Student: The target is 6,7-dimethyl-8-ribityllumazine synthase: MTISLGFVIAEFNRDLTYQMELLGREHAEFLGATVKETILVPGVFDMPLAIKKLCQREDIDAVVTIGSVIEGETDHDQVVMQHAARKIMDLSLEFNKPVTLGIPGPGMTRMAAHERVDYAKRAVEAAVKLVRRL

The starting minibinder is: MTVLEVLAKLMEEIREGGKNVDVEEIQEFLRSKGVSALEFNALYIGKYSDDPEKKARADAIKARLKARQ

Predicted structure:
Amino acid sequence: MTISLGFVIAEFNRDLTYQMELLGREHAEFLGATVKETILVPGVFDMPLAIKKLCQREDIDAVVTIGSVIEGETDHDQVVMQHAARKIMDLSLEFNKPVTLGIPGPGMTRMAAHERVDYAKRAVEAAVKLVRRL
Amino acid sequence: MTVLEVLAKLMEEIREGGKNVDVEEIQEFLRSKGVSALEFNALYIGKYSDDPEKKARADAIKARLKARQ
Repeated sequence: MTISLGFVIAEFNRDLTYQMELLGREHAEFLGATVKETILVPGVFDMPLAIKKLCQREDIDAVVTIGSVIEGETDHDQVVMQHAARKIMDLSLEFNKPVTLGIPGPGMTRMAAHERVDYAKRAVEAAVKLVRRL
Repeated sequence: MTVLEVLAKLMEEIREGGKNVDVEEIQEFLRSKGVSALEFNALYIGKYSDDPEKKARADAIKARLKARQ
């Protein structure tokens, strides 16, 4: 059975999230999963509605979020990350579907963020494993 | 254009926000040339970093890609 994923990707720091998307798509293909839809949103704080839209689809088994929260780029980087993580967990429970976190930060430099693009790969791995196990 | 010249152009497009490239086209190019997304990322870091270790890692990847023709 082919697992179908939805991606929700932040446009903020797109140079970083573009690299993360490539890694995530490559890993999904390696695992035999399909990325059925990708939604770009302005920033990490803007993800919840897009996540909900994808979770409502019967043909999407899990959602992977992709973003990057770099120190000093927003006045509220810790607040953004805390709220995003909590809402991601709430949406996962609401729709009974994995919603995984591919959002490194807060509190990292831009260079550290480029070295952590594999968070997208890990989030895809987690999503696929959860669909198979649950 | 050589594989490395195409990769450099793609990296520049991504650095500028990726508006003129399609992610699926990049994925297909990488796949067709046997370049992993991690190798592409390491080449990107080496191109735009002043860190000698990161540049050396990128150079090692370039050498492997040239050897594969």

Tutor: All structures and binding effects here are predicted by computation rather than measured in a laboratory.

Student: What does p.Gly17Gln + p.Val21Tyr do in the loop after helix 1?

Tutor: Predicted affinity decreases sharply. Binder Val21 originally rests against target Tyr18 and hydrogen-bonds to it through the backbone, while binder Gly17 grazes target Arg14. The mutant cannot be placed reliably, and neither mutation can be blamed alone.

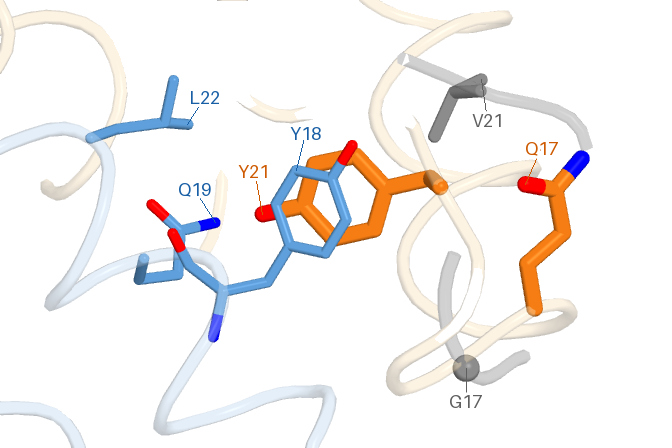
The p.Gly17Gln + p.Val21Tyr mutant is overlaid on the earlier pose, with old side chains gray, new ones orange, and target Tyr18, Gln19 and Leu22 blue. In every panel, a dashed line is a polar contact in that particular model; the text follows the consensus of the predictions, so the two can differ.

Student: And p.Ile45His, in helix 3?

Tutor: It is predicted to impair binding severely. Isoleucine lies against target His114, whereas histidine leaves the binder's placement uncertain. A polar ring may substitute poorly for that aliphatic contact.

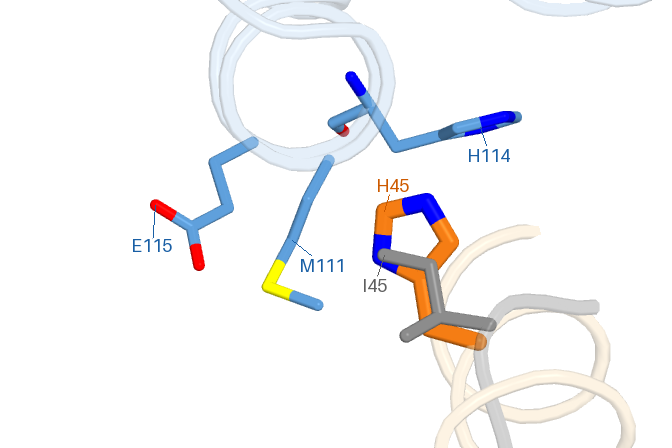
Mutation p.Ile45His is shown with target Met111, His114 and Glu115.

Student: What about p.Arg31Met, in helix 2?

Tutor: The modelled interaction gets much weaker. Methionine still touches target Glu29 but cannot form arginine's salt bridge. The charge probably matters, since new contacts between binder Gln27 and target Arg25 do not compensate.

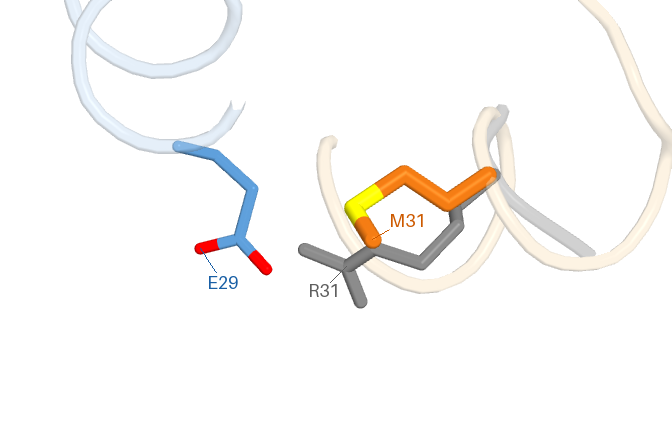
Mutation p.Arg31Met appears beside target Glu29.

Student: How does p.Phe40Tyr fare in helix 3?

Tutor: Predicted affinity is far lower. Phenylalanine contacts target Gln19 and Leu22; tyrosine keeps only Gln19. The binder shifts, and its Ile14 and Val21 leave target Tyr18. The added hydroxyl may be unwelcome beside a nonpolar leucine.

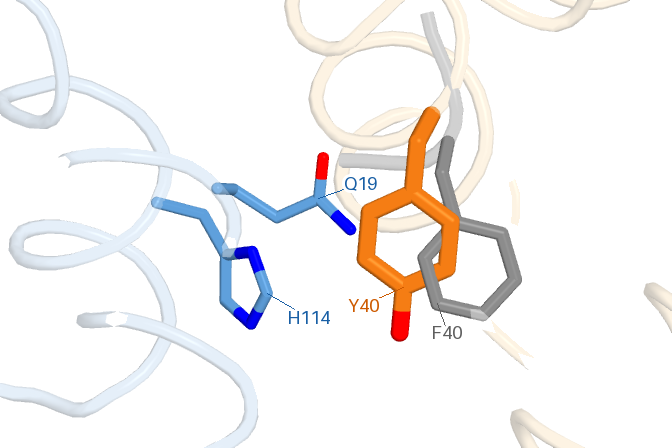
Mutation p.Phe40Tyr is shown near target Gln19 and His114, with the old binder overlaid on the new pose.

Student: What happens with p.Gly18Ile in the loop?

Tutor: Predicted affinity decreases greatly. Glycine brushes target Tyr18, but isoleucine finds no lasting contact, and binder Val23 loses its backbone hydrogen bond to that tyrosine. The loop may need glycine's conformational freedom.

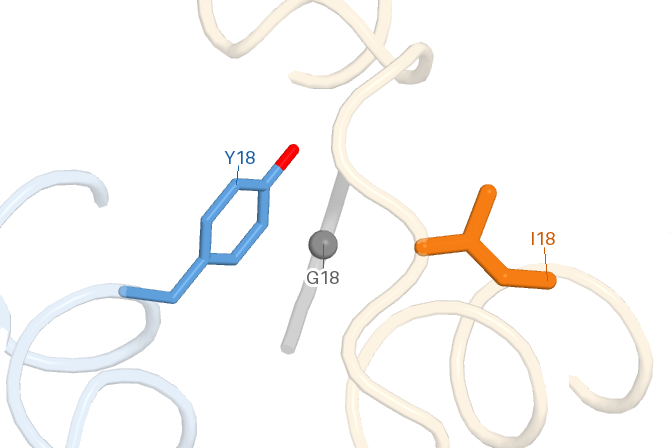
Mutation p.Gly18Ile appears with target Tyr18.

Student: And p.Arg15Lys + p.Ser36Thr, in helix 1 and the loop before helix 3?

Tutor: Predicted affinity increases, making this the running best. Before and after, these positions only skim target Asp15 and Glu26 respectively, so the contacts do not explain the gain.

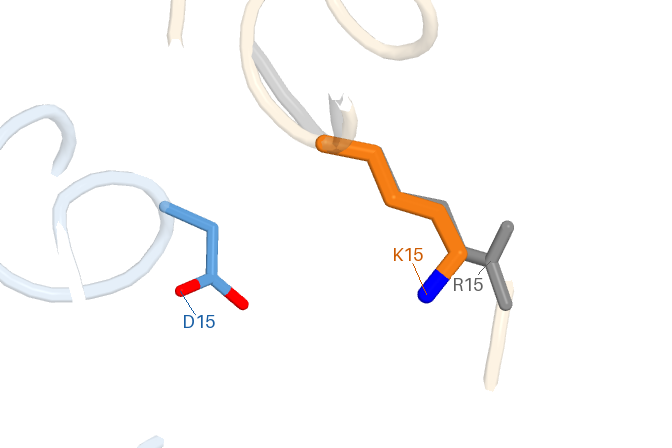
Mutation p.Arg15Lys is shown beside target Asp15.

Student: From there, what does p.Asp22Asn + p.Ile26Val + p.Thr36Ser do?

Tutor: It is predicted to improve binding and becomes the running best, with binder Ser36 restored. In helix 2, the smaller valine keeps isoleucine's contacts with target Tyr18 and Leu22. Binder loop position 22 loses its charge and still grazes target Tyr18. No clear cause emerges from these contacts.

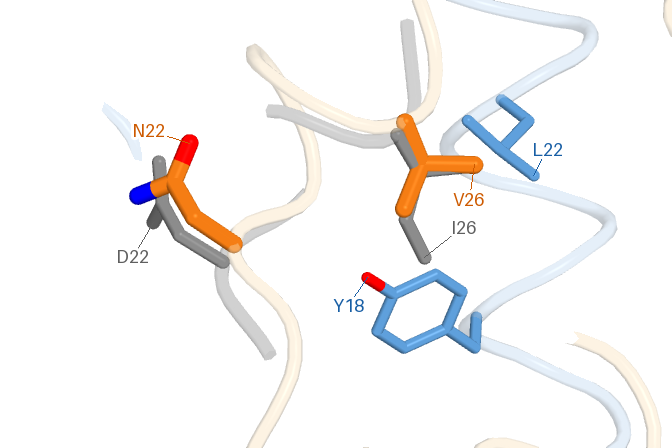
Mutations p.Ile26Val + p.Asp22Asn appear with target Tyr18 and Leu22.

Student: What about p.Leu30Ala, in helix 2?

Tutor: The modelled interaction gets far weaker, with no dependable bound arrangement. Leucine hardly touches target Leu22, so its bulk may instead support the binder's own fold.

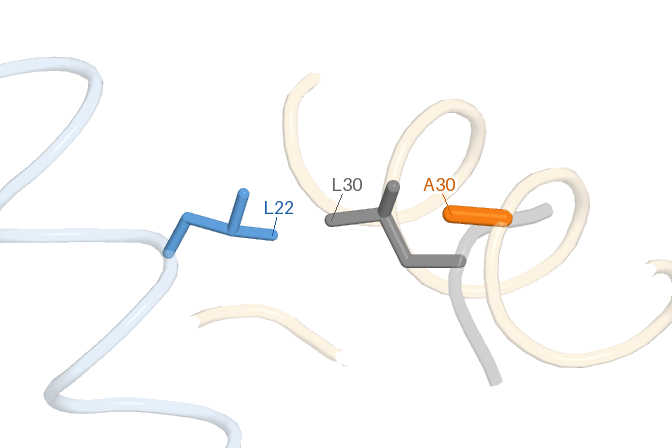
Mutation p.Leu30Ala is shown near target Leu22.

Student: How about p.Lys15Arg + p.Leu38Arg?

Tutor: Predicted affinity is essentially unchanged, so the running best stays. Binder position 15 still skims target Asp15. In helix 3, position 38 trades nonpolar contact with target Leu23 for a salt bridge to target Asp118, while binder Asn41 leaves target Val117. Gains and losses may cancel.

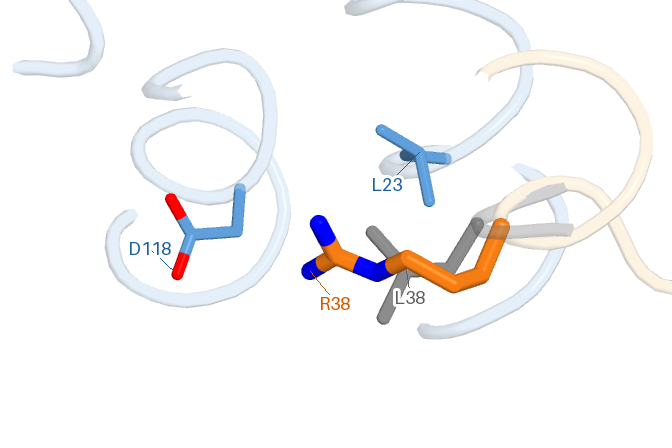
Mutation p.Leu38Arg appears with target Leu23 and Asp118.

Student: What comes of p.Gly17Tyr + p.Val23His + p.Gln27Asp?

Tutor: Predicted affinity is much lower, and no trustworthy pose emerges. In helix 2, binder Val23 normally sits against target Tyr18 and Glu21, where histidine may fit poorly. Binder Asp27 could also repel target Glu26 and Glu29, but the mutations' effects cannot be separated.

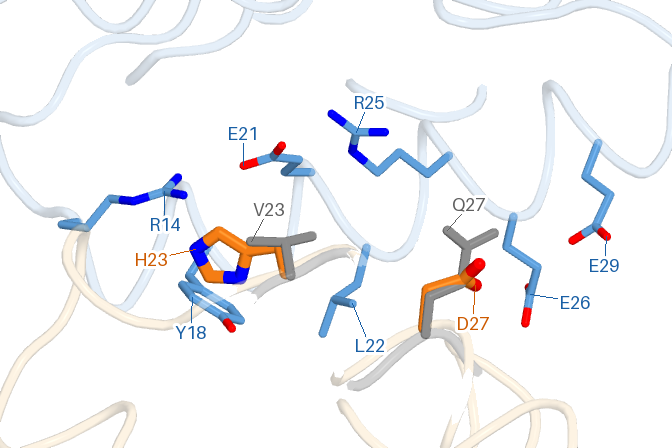
Mutations p.Val23His + p.Gln27Asp are overlaid on the earlier pose near target Tyr18, Glu21, Leu22, Arg25, Glu26 and Glu29.

Student: And p.Met1Gln + p.Lys15Phe + p.Gln27Phe?

Tutor: Together they are predicted to impair binding greatly. Binder Gln1 and Phe15 make no persistent contact. Binder Phe27 meets target Tyr18 and Gln19 in a shifted pose, while binder Ile14 and Val21 lose that tyrosine. The ring at position 27 may be too bulky for the original arrangement, though it is not tested alone.

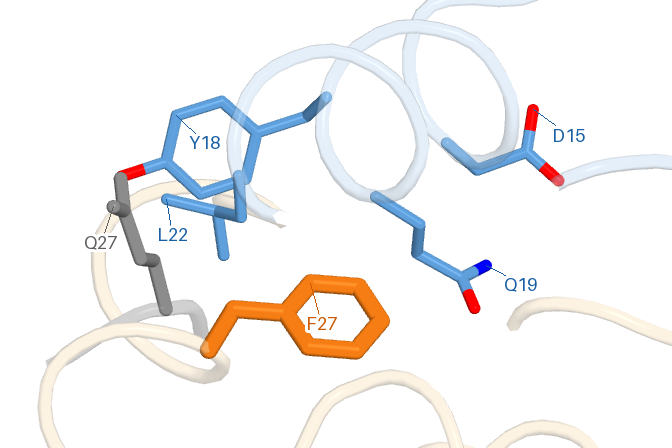
Mutation p.Gln27Phe is shown with target Asp15, Tyr18, Gln19 and Leu22, the old binder overlaid on the new pose.

Student: What does p.Gly18Glu + p.Tyr48Ser do?

Tutor: Predicted affinity decreases steeply. Light contacts with target Tyr18 and Met111 disappear, and binder Asn41 loses target Val117. This again fits a loop that needs glycine, although removing the helix 3 tyrosine could also contribute.

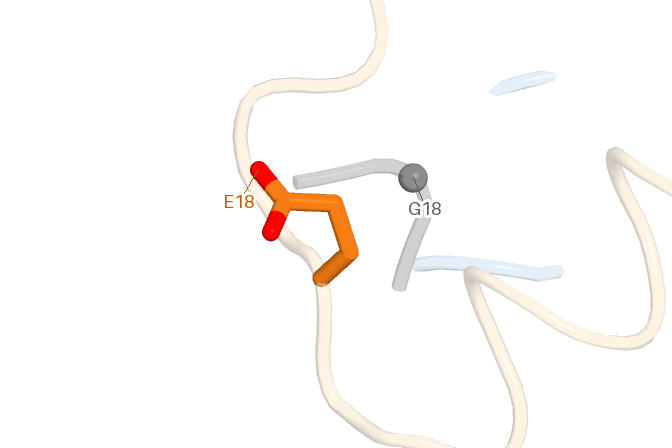
Mutation p.Gly18Glu is shown with the old binder overlaid on the new pose.

Student: What about p.Gln27Leu?

Tutor: The modelled interaction gets stronger, and this mutant becomes the running best. Glutamine only brushes target Leu22, Arg25, Glu26 and Glu29; leucine settles against Leu22, Arg25 and Glu26, although binder Val26 loses target Tyr18. Charged side chains have nonpolar stems, which together with target Leu22 probably offer a good surface for leucine.

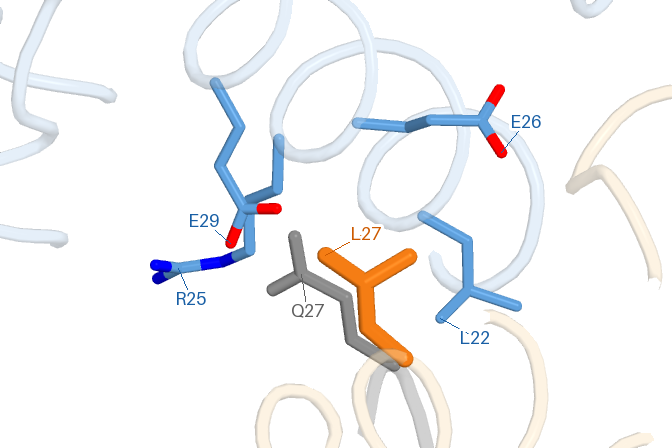
Mutation p.Gln27Leu appears with target Leu22, Arg25, Glu26 and Glu29.

Student: How does p.Gly18Tyr + p.Asn41Ser compare?

Tutor: Predicted affinity is far lower. Binder Asn41, in helix 3, hydrogen-bonds to target Gln19 and the His114 backbone and touches target Val117; serine engages only His114. The binder's new tyrosine hydrogen-bonds to target Arg14 and Asp15, but the pose moves, separating binder Ile14 and Val21 from target Tyr18. The new bonds apparently cannot repay those losses.

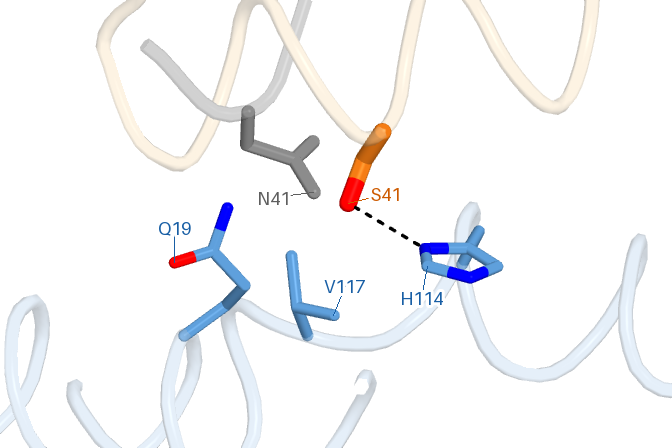
Mutation p.Asn41Ser is shown with target Gln19, His114 and Val117.

Student: And p.Ile14Asn + p.Asn41Leu + p.Ile45Asn?

Tutor: This mutant is predicted to impair binding markedly. In helix 1, binder Asn14 hydrogen-bonds to target Tyr18 but lacks isoleucine's contact with target Asp15. Binder Leu41 exchanges hydrogen bonds for packing against target Gln19 and Leu23, and binder Asn45 scarcely reaches target His114. The backbone bonds to target Tyr18 also vanish. Polar and nonpolar groups seem poorly interchangeable here, though no single mutation is isolated.

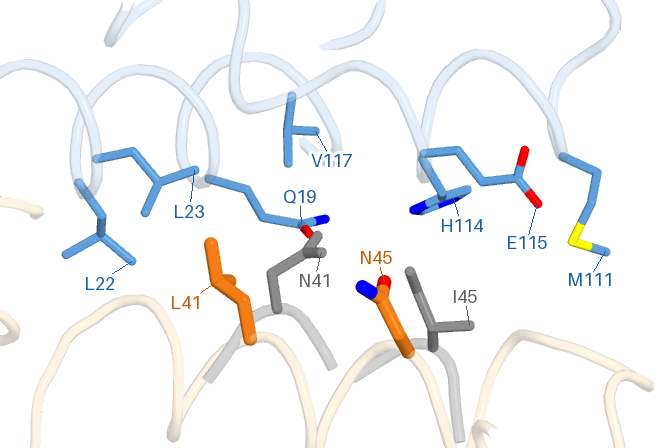
Mutations p.Asn41Leu + p.Ile45Asn appear among target residues including Gln19, Leu23, His114 and Val117.

Student: What happens with p.Ile14Met + p.Val23Arg + p.Tyr44Thr?

Tutor: The modelled interaction gets much weaker. Binder Arg23 gains a salt bridge to target Glu21 but approaches the positive target Arg14 and Arg25. Binder Thr44 hydrogen-bonds to target Gln19 yet loses tyrosine's packing there and on target His114, while binder Met14 swaps target Asp15 for Leu22. Repulsion and lost aromatic contact are both plausible causes.

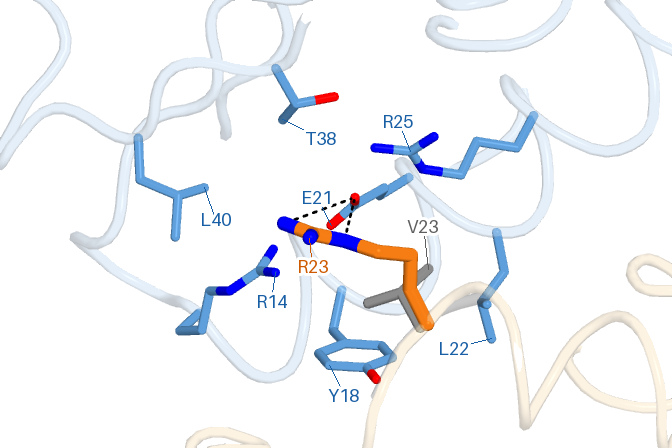
Mutation p.Val23Arg is shown among target residues including Arg14, Tyr18, Glu21, Leu22 and Arg25.

Student: Which design is best overall?

Tutor: The one carrying p.Arg15Lys + p.Asp22Asn + p.Ile26Val + p.Gln27Leu. Its predicted affinity is far higher than the starting design's, and its interface is modelled with confidence: MTVLEVLAKLMEEIKEGGKNVNVEEVLEFLRSKGVSALEFNALYIGKYSDDPEKKARADAIKARLKARQ

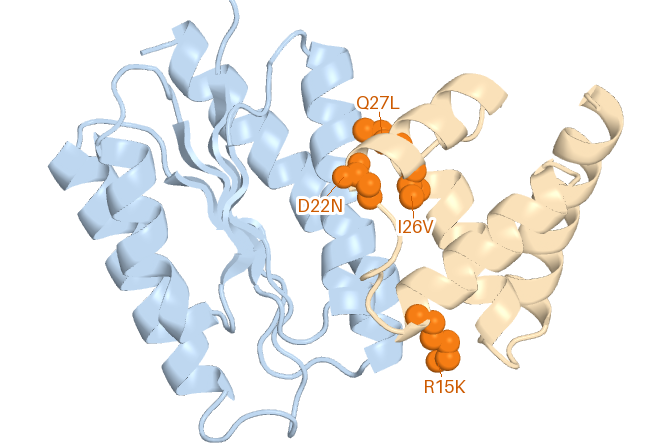
The whole final complex shows the target in pale blue, the binder in pale orange, and side chains differing from the start as orange spheres.

Student: So what does this target want from a binder?

Tutor: The predictions favor nonpolar cover over target Tyr18, Leu22 and Leu23. Binder Ile14, Val21 and Val23 surround the tyrosine, with backbone hydrogen bonds from the valines. Binder Val26, Leu27, Ala37 and Phe40 cover target Leu22, and Leu27 is the only gain traced to a single mutation. Binder Leu38 meets target Leu23, though arginine appears tolerated there.

Around target Gln19 and His114, they favor hydrogen-bonding Asn41, aromatic Tyr44 and aliphatic Ile45 on the binder. Binder Glu24 and Lys54 pair with target Arg25 and Glu115, and arginine is preferred over methionine at binder position 31.

They argue against replacing binder Gly18, shrinking binder Leu30, adding a hydroxyl at position 40 or making position 45 polar. Less certainly, they disfavor large or charged side chains at 23 and aspartate or phenylalanine at 27. New contacts that cost the hold on target Tyr18 through the binder's backbone are consistently predicted to be a poor trade.